Q: A lysine on one helix of this DUF465 domain-containing protein meets a threonine, a glutamate and a phenylalanine of the starting antibody Fv.

The target is: MFPEFRDLITELKQSDAHFTRLFDKHNELDQRIKNMEANIEIATQEEVETLKKEKLHLKDQIYSILKQKSA

The starting Fv is: VH: QVQLQQPGAELVKPGASVKMSCKASGYTSKTAGFTWVKQRPGQGLEWIGDITPANGETNYNEKFKSKATLTVDTSSSTAYMQLRSLTSEDSAVYYCAREAFGRTVYTGGMGYWGQGTSVTVSS VL: DIVLTQSPVSLAVSLGQRATISCRASESVDEDVVVEMYWYQQKPGQAPKLLIYRASSLASGIPARFSGSGSRTDFTLTIHPVEADDVATYYCQQDYGGIYTFGGGTKLEIK

Predicted structure:
Amino acid sequence: MFPEFRDLITELKQSDAHFTRLFDKHNELDQRIKNMEANIEIATQEEVETLKKEKLHLKDQIYSILKQKSA
Amino acid sequence: QVQLQQPGAELVKPGASVKMSCKASGYTSKTAGFTWVKQRPGQGLEWIGDITPANGETNYNEKFKSKATLTVDTSSSTAYMQLRSLTSEDSAVYYCAREAFGRTVYTGGMGYWGQGTSVTVSS
Amino acid sequence: DIVLTQSPVSLAVSLGQRATISCRASESVDEDVVVEMYWYQQKPGQAPKLLIYRASSLASGIPARFSGSGSRTDFTLTIHPVEADDVATYYCQQDYGGIYTFGGGTKLEIK
């Protein structure tokens, strides 16, 4: 996610609790969605789409921070 | 059945410290934080800060950095807040809350609340 | 430092009518920051209860007569039709880059 910000992501994950929480929540959702699409975890199509929408919201928040901090 | 259990009341003397707990049950995420909110009698809500269970990282309202210390015990799913140097201004209800960020509900916002701990600072 | 201003401080509304509550954030310094707005209901002696997340989405179990709208600095909670169970204080809360701010609250009464 955002390979152009790799060094900044590493720095923020060590120094910013809010950023770290957003990043880890995004990864938790990403793993849950992968498990559901692989039929490892049972879910309806509606549940999967709801999680994908939430994952996108988290991604937008993460990007906003990265853009702000890289300016 | 997400529940956040808080002790109901604490009576303390000025200048002392108090440490209160918030025990989560039925909540499976370790990435969503425990959030603490202050409400004085007849007044509004104030955000104190939050703590991430997975790594113990904290985020404080600057106003409360010298007053509150947040900790978490992940093995018992319990968050703690310690308030120090108590004065009458610290008499309030203190809520813990967590995001609706669980098995199938991911809305953000403080979707789960404890019933609050009433702290009374009395001489 | 973000200040949320709720208006009115209190209002009285007849059963079946519309209640409108406003929440205005002070102007933000950076337009690139994602801002999330939430609405809570609090009845006397109870913890707050989440009504609206991300400005306009209903939380689980909240009746459709509650709605939220707005963007950036101006947000509105609407209750229509007002029922007796809606007597409470309502708070907006902003998440600005991880800094949470509550509005001062709006007390709703039945007239």

What surrounds that lysine?

A: It is target Lys25, on a highly charged helical surface. The heavy chain (HC) covers it along with target Arg21, Glu28 and Leu29, while the light chain (LC) follows the target from Glu54 to Gln68. Numbering is sequential along each chain. The structures, and every verdict on whether a mutation helps, harms or preserves binding, are computed rather than measured.

Q: What does HC glutamate 99 to isoleucine do?

A: By the model, it makes binding far less likely. HC Glu99, in CDR-H3, forms a salt bridge with target Lys25, and the mutant has no reliable pose. Isoleucine probably leaves the lysine's charge without a partner.

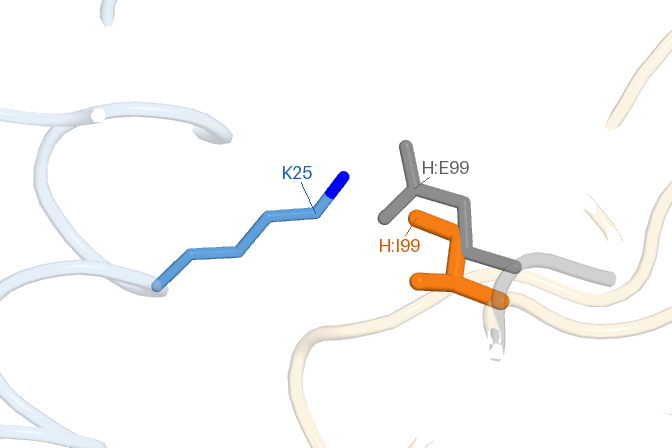
HC glutamate 99 to isoleucine beside target Lys25, with the old side chain gray, the new one orange and the target blue. Dashes in these pictures mark polar contacts in a single prediction; the discussion ignores those that don't recur across predictions.

Q: How about HC serine 29 to tyrosine, HC glycine 102 to asparagine and LC aspartate 95 to tyrosine together?

A: This design is predicted less likely to bind than the start. Originally HC Ser29 hydrogen-bonds to target Glu28, while HC Gly102 and LC Asp95 graze target Arg32 and Gln61, respectively. Added bulk may be the trouble, but the mutant's placement is uncertain and no single mutation can be blamed.

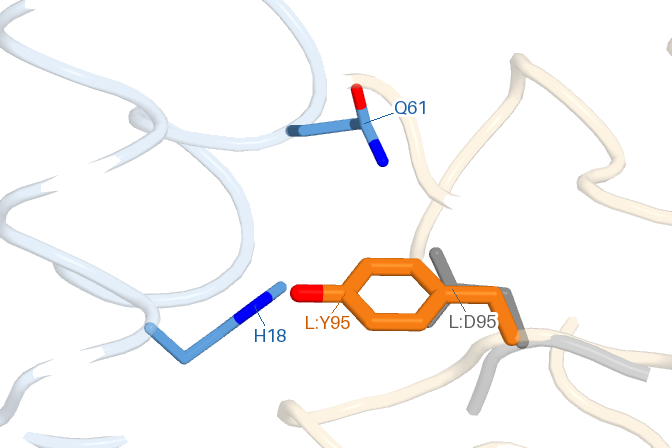
LC aspartate 95 to tyrosine, overlaid on the earlier pose near target His18 and Gln61.

Q: And HC tyrosine 106 to lysine?

A: The modelled chance of binding falls sharply. This CDR-H3 ring rests against target Leu29 and Glu54. Lysine could in principle pair with the glutamate, yet no dependable complex emerges, suggesting that the ring's broad packing surface matters more.

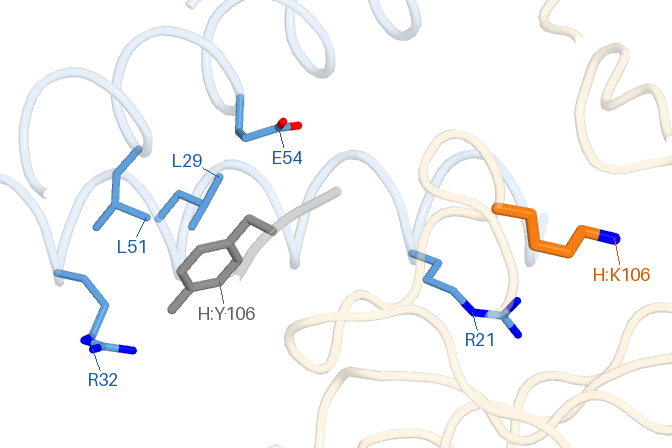
HC tyrosine 106 to lysine, overlaid on the earlier pose near target Leu29 and Glu54.

Q: What comes of LC aspartate 95 to glutamate?

A: Predicted binding is about as likely as before. This CDR-L3 position keeps its charge and trades a faint contact with target Gln61 for one with His18. Elsewhere, LC Glu36 gains a hydrogen bond to target His57, while LC Asp32 loses its backbone hydrogen bond to target Ser64 and its packing and salt bridge with Lys67. The mutation is not kept.

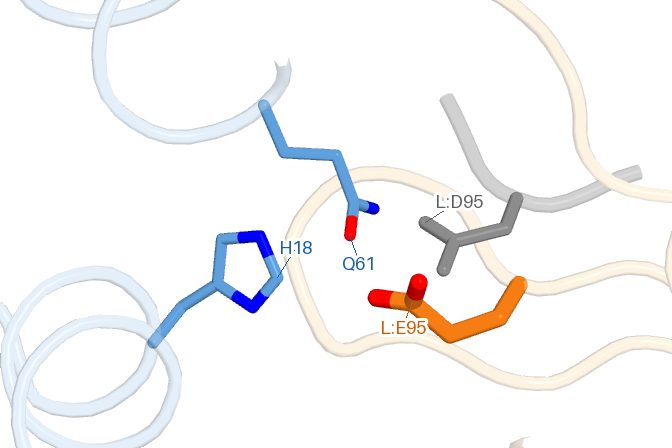
LC aspartate 95 to glutamate, with target His18 and Gln61.

Q: In the same loop, what about LC glycine 98 to serine?

A: The model sees little difference, so the start remains the current lead. Either small residue just brushes target His18. LC Glu36 again gains a hydrogen bond to target His57, and LC Asp32 stops packing against target Lys67.

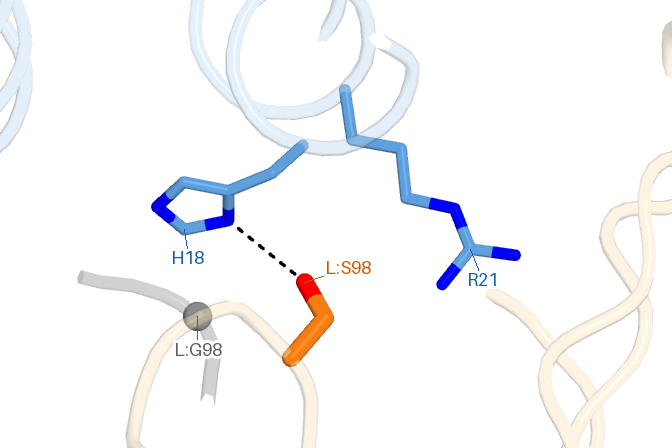
LC glycine 98 to serine, with target His18 and Arg21.

Q: How does HC threonine 107 to lysine fare?

A: It is much less likely to bind, by the model. HC Thr107, in CDR-H3, only skims target Glu54, and the mutant cannot be placed with confidence. A long, positive side chain may crowd the interface or repel target Lys25.

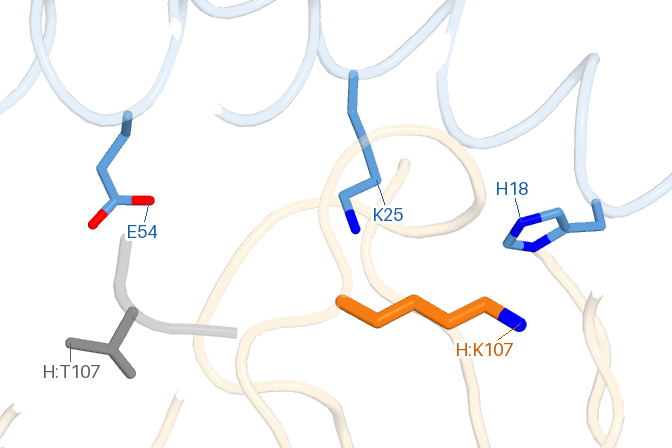
HC threonine 107 to lysine, overlaid on the earlier pose near target His18, Lys25 and Glu54.

Q: What if HC aspartate 50 to proline, HC glycine 102 to arginine and LC glycine 98 to arginine are combined?

A: Binding becomes far less likely in the prediction, with no settled pose. HC Asp50, in CDR-H2, packs and forms a salt bridge with target Arg21, and proline cannot supply that charge. The glycines lie by target Arg32 and His18, where arginines may be too large or too positive. These effects cannot be separated.

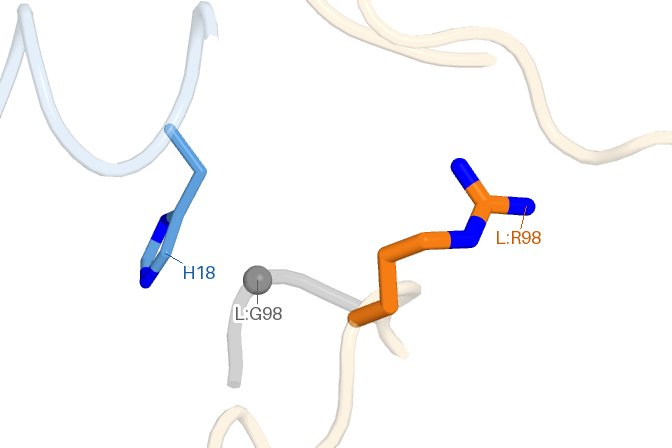
LC glycine 98 to arginine, overlaid on the earlier pose near target His18.

Q: And HC threonine 52 to glycine, phenylalanine 101 to arginine and threonine 104 to serine?

A: The model rates this design far less likely to bind. In the current lead, HC Thr52 hydrogen-bonds to target Arg21, HC Phe101 lies across target Lys25, Glu28 and Leu29, and HC Thr104 meets target Glu47. The mutant lacks a trustworthy pose, plausibly because several supports change at once.

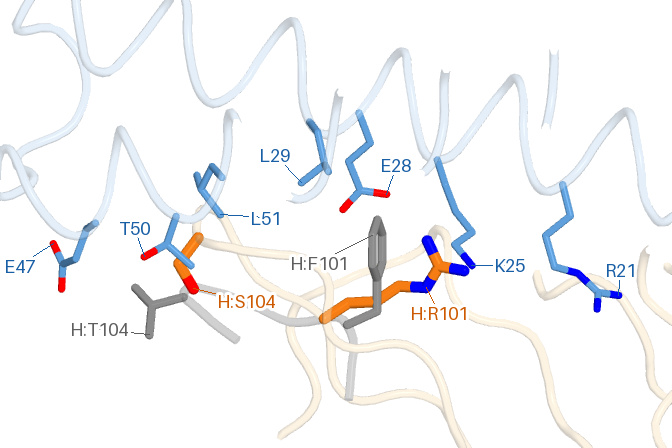
HC phenylalanine 101 to arginine and threonine 104 to serine, overlaid on the earlier pose near target Lys25, Glu28, Leu29 and Glu47.

Q: What happens with HC threonine 107 to valine?

A: The computed likelihood of binding is essentially unchanged, and threonine stays. Valine gives up the marginal contact with target Glu54 and makes no lasting replacement. Given the lysine result, compact size seems more important here than the hydroxyl.

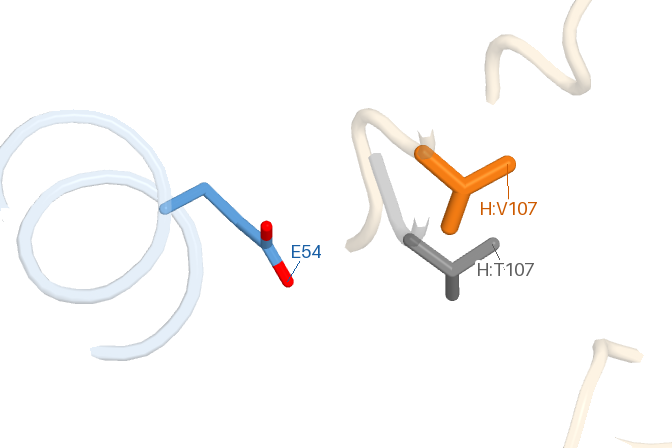
HC threonine 107 to valine, with target Glu54.

Q: What about HC threonine 31 to glutamine?

A: This design is more likely to bind, by the model, and becomes the current lead. In CDR-H1, threonine packs against target Asp24, Lys25 and Glu28 and hydrogen-bonds to Glu28, whereas glutamine packs only against Asp24. A flexible amide may suit this charged patch, but the contacts do not explain the gain.

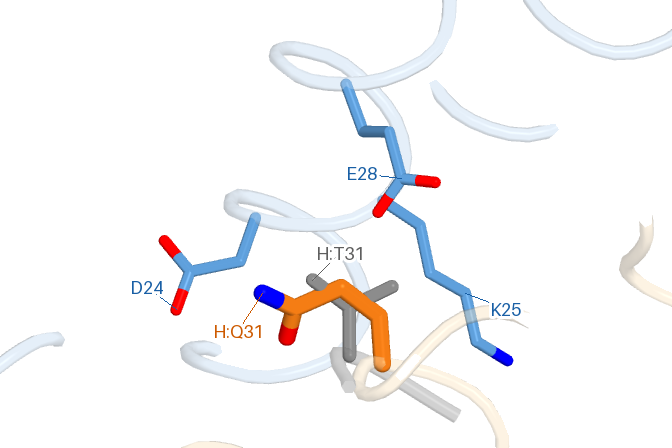
HC threonine 31 to glutamine, with target Asp24, Lys25 and Glu28.

Q: On that background, how does LC aspartate 95 to methionine do?

A: Its predicted prospects of binding drop steeply, and no convincing pose remains. LC Asp95 lightly touches target His18 and Gln61. Since glutamate is tolerated and the tyrosine-containing design loses ground, this position may prefer an acid.

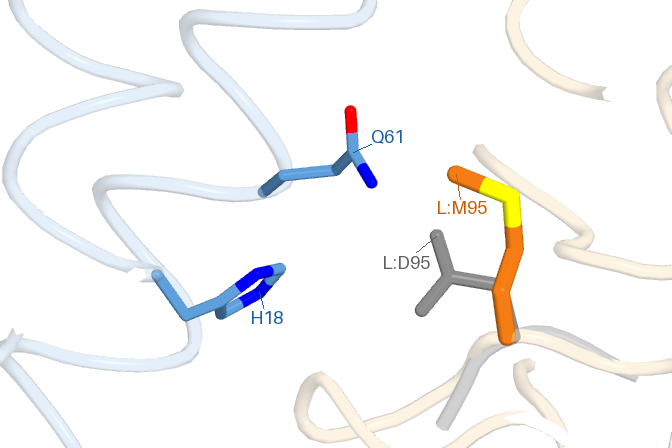
LC aspartate 95 to methionine, overlaid on the earlier pose near target His18 and Gln61.

Q: And HC tyrosine 106 to aspartate?

A: The model finds binding less likely. Aspartate loses the packing against target Leu29 and stays against Glu54, where the negative charges presumably repel. Backbone hydrogen bonds from HC Arg103 to target Arg32 and from LC Gly98 to target His18 also disappear. Neither charge substitutes for the ring.

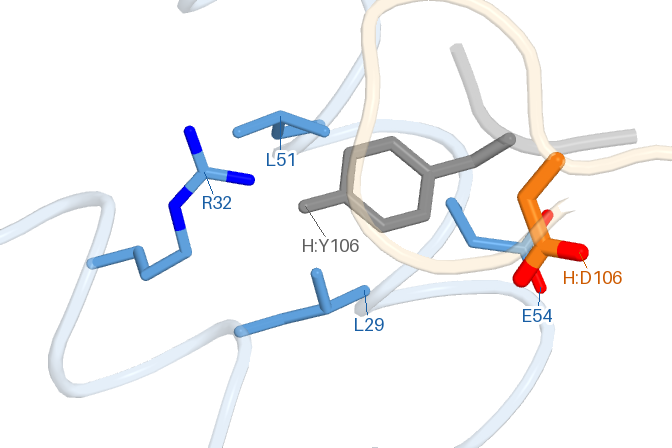
HC tyrosine 106 to aspartate, with target Leu29, Arg32, Leu51 and Glu54.

Q: What follows from HC phenylalanine 101 to valine?

A: It lowers the computed chance of binding. Valine is hydrophobic but apparently too short to reach target Lys25, Glu28 and Leu29, and HC Ser29 loses its hydrogen bond to Glu28. HC Arg103 gains a salt bridge with target Glu47, and HC Thr104 gains packing against target Thr50 and Leu51, without making up the loss.

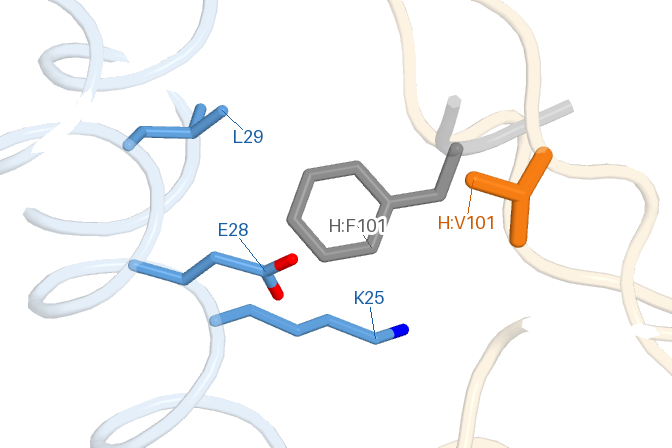
HC phenylalanine 101 to valine, with target Lys25, Glu28 and Leu29.

Q: How about HC glycine 33 to glutamine?

A: Binding is predicted to be more likely, and the mutation joins HC Gln31 in the current lead. The CDR-H1 glycine scarcely reaches target Arg21, while glutamine hydrogen-bonds to target Lys25. An amide oxygen is a good acceptor for lysine, which may outweigh the lost backbone hydrogen bond between LC Gly98 and target His18.

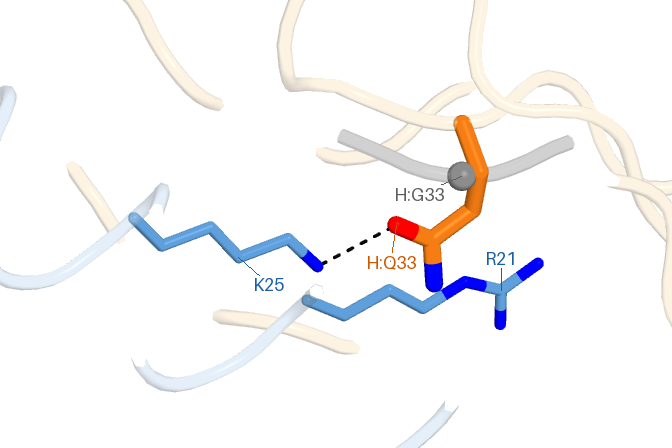
HC glycine 33 to glutamine, with target Arg21 and Lys25.

Q: What does HC glycine 108 to arginine do?

A: That design is far less likely to bind in the model. The CDR-H3 glycine has no persistent target contact, and the mutant has no clear pose, so contacts offer no explanation. The loop may need glycine's small size or flexibility.

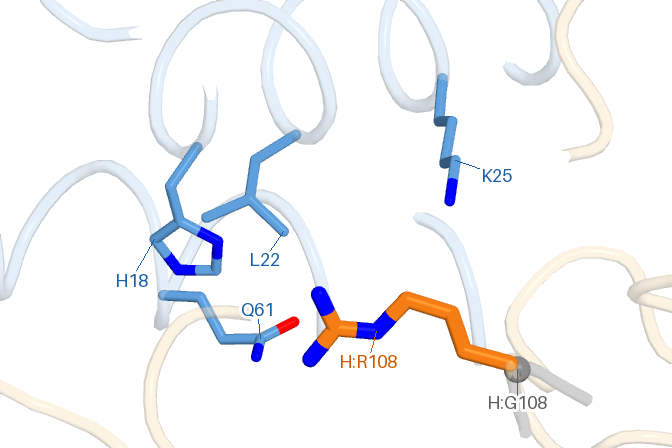
HC glycine 108 to arginine, overlaid on the earlier pose near target His18, Leu22, Lys25 and Gln61.

Q: And the reversal, HC glutamine 31 to threonine?

A: By the model, binding is much less likely than for the current lead. Glutamine here only grazes target Asp24, Lys25 and Glu28; threonine packs against them and restores the hydrogen bond to Glu28. HC Gln33 also gains packing against target Arg21. However, hydrogen bonds from HC Tyr27 to target Arg32 and from HC Thr52 to target Arg21 vanish. A closer local fit may come at the neighbors' expense, and glutamine stays.

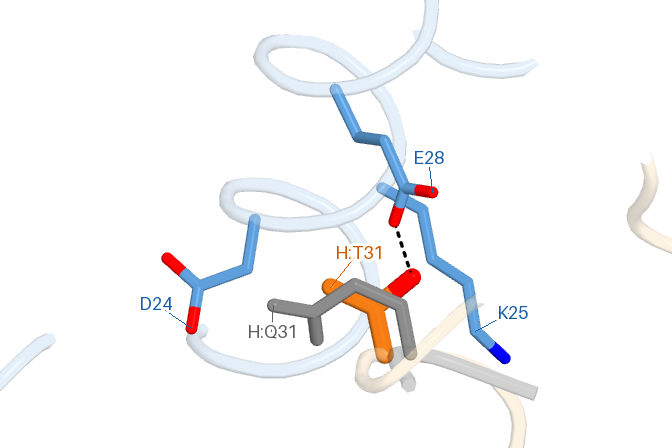
HC glutamine 31 to threonine, with target Asp24, Lys25 and Glu28.

Q: What about HC threonine 28 to isoleucine, glutamate 57 to methionine and valine 105 to tyrosine together?

A: They raise the predicted likelihood of binding, and all enter the current lead. In CDR-H2, HC Met57 keeps glutamate's packing against target Ala17 and extends to Thr20, a plausible fit for a flexible nonpolar chain. HC position 28 still has no stable target contact, and HC position 105 still just brushes target Leu51. HC Gln31 and Gln33 gain packing against target Asp24 and Arg21, respectively, while HC Arg103 nears the like-charged target Arg32. No mutation can be credited alone.

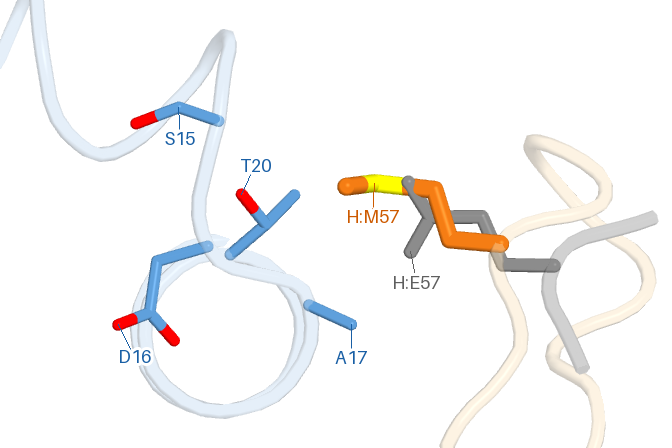
HC glutamate 57 to methionine, with target Ser15, Asp16, Ala17 and Thr20.

Q: How does HC threonine 52 to tyrosine turn out?

A: It is modelled as less likely to bind, so threonine stays. Tyrosine replaces the hydrogen bond to target Arg21 with one to Asp24 and packs against both. HC Met57 trades target Thr20 for Asp16, and LC Asp32 gains packing against target Lys67. A small hydrogen-bonding partner seems to suit Arg21 better than a bulky ring.

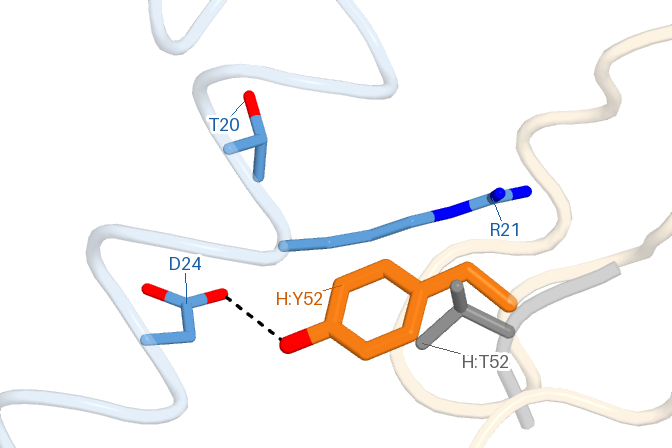
HC threonine 52 to tyrosine, with target Thr20, Arg21 and Asp24.

Q: Which design comes out best overall?

A: The one carrying HC Ile28, Gln31, Gln33, Met57 and Tyr105, with LC unchanged. By the model, it is far more likely to bind than the start, and its interface is confidently predicted.

Its sequence is: VH: QVQLQQPGAELVKPGASVKMSCKASGYISKQAQFTWVKQRPGQGLEWIGDITPANGMTNYNEKFKSKATLTVDTSSSTAYMQLRSLTSEDSAVYYCAREAFGRTYYTGGMGYWGQGTSVTVSS VL: DIVLTQSPVSLAVSLGQRATISCRASESVDEDVVVEMYWYQQKPGQAPKLLIYRASSLASGIPARFSGSGSRTDFTLTIHPVEADDVATYYCQQDYGGIYTFGGGTKLEIK

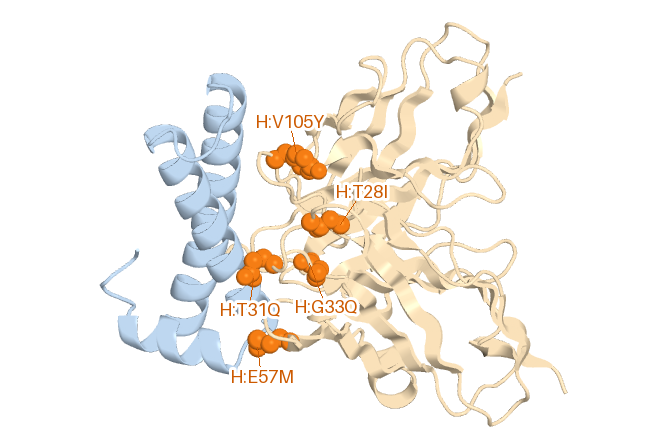
The whole final complex, with the target pale blue, the binder pale orange and side chains that differ from the start as orange spheres.

Q: So what does this target want from a binder?

A: The predictions favor giving target Lys25 and Arg21 each an acid and a neutral hydrogen-bonding partner: HC Glu99 and Gln33 for the lysine, HC Asp50 and Thr52 for the arginine. They favor aromatic rings at HC 101 and 106 around target Leu29, and glutamine over threonine at HC 31. HC Met57 fits by target Ala17 and Thr20, though its own contribution is uncertain.

Around this core, HC Tyr27, Ser29 and Thr104 hydrogen-bond to target Arg32, Glu28 and Glu47, respectively. LC Arg54 pairs with target Glu54, and CDR-L1 lines the helix from target Gln61 to Gln68.

The predictions also favor an acid at LC 95, a compact residue at HC 107 and glycine at HC 108, although these hardly contact the target. They argue against removing the central acids, replacing the rings with small or charged residues, adding bulk at HC 52, or introducing long positive side chains at HC 106 to 108.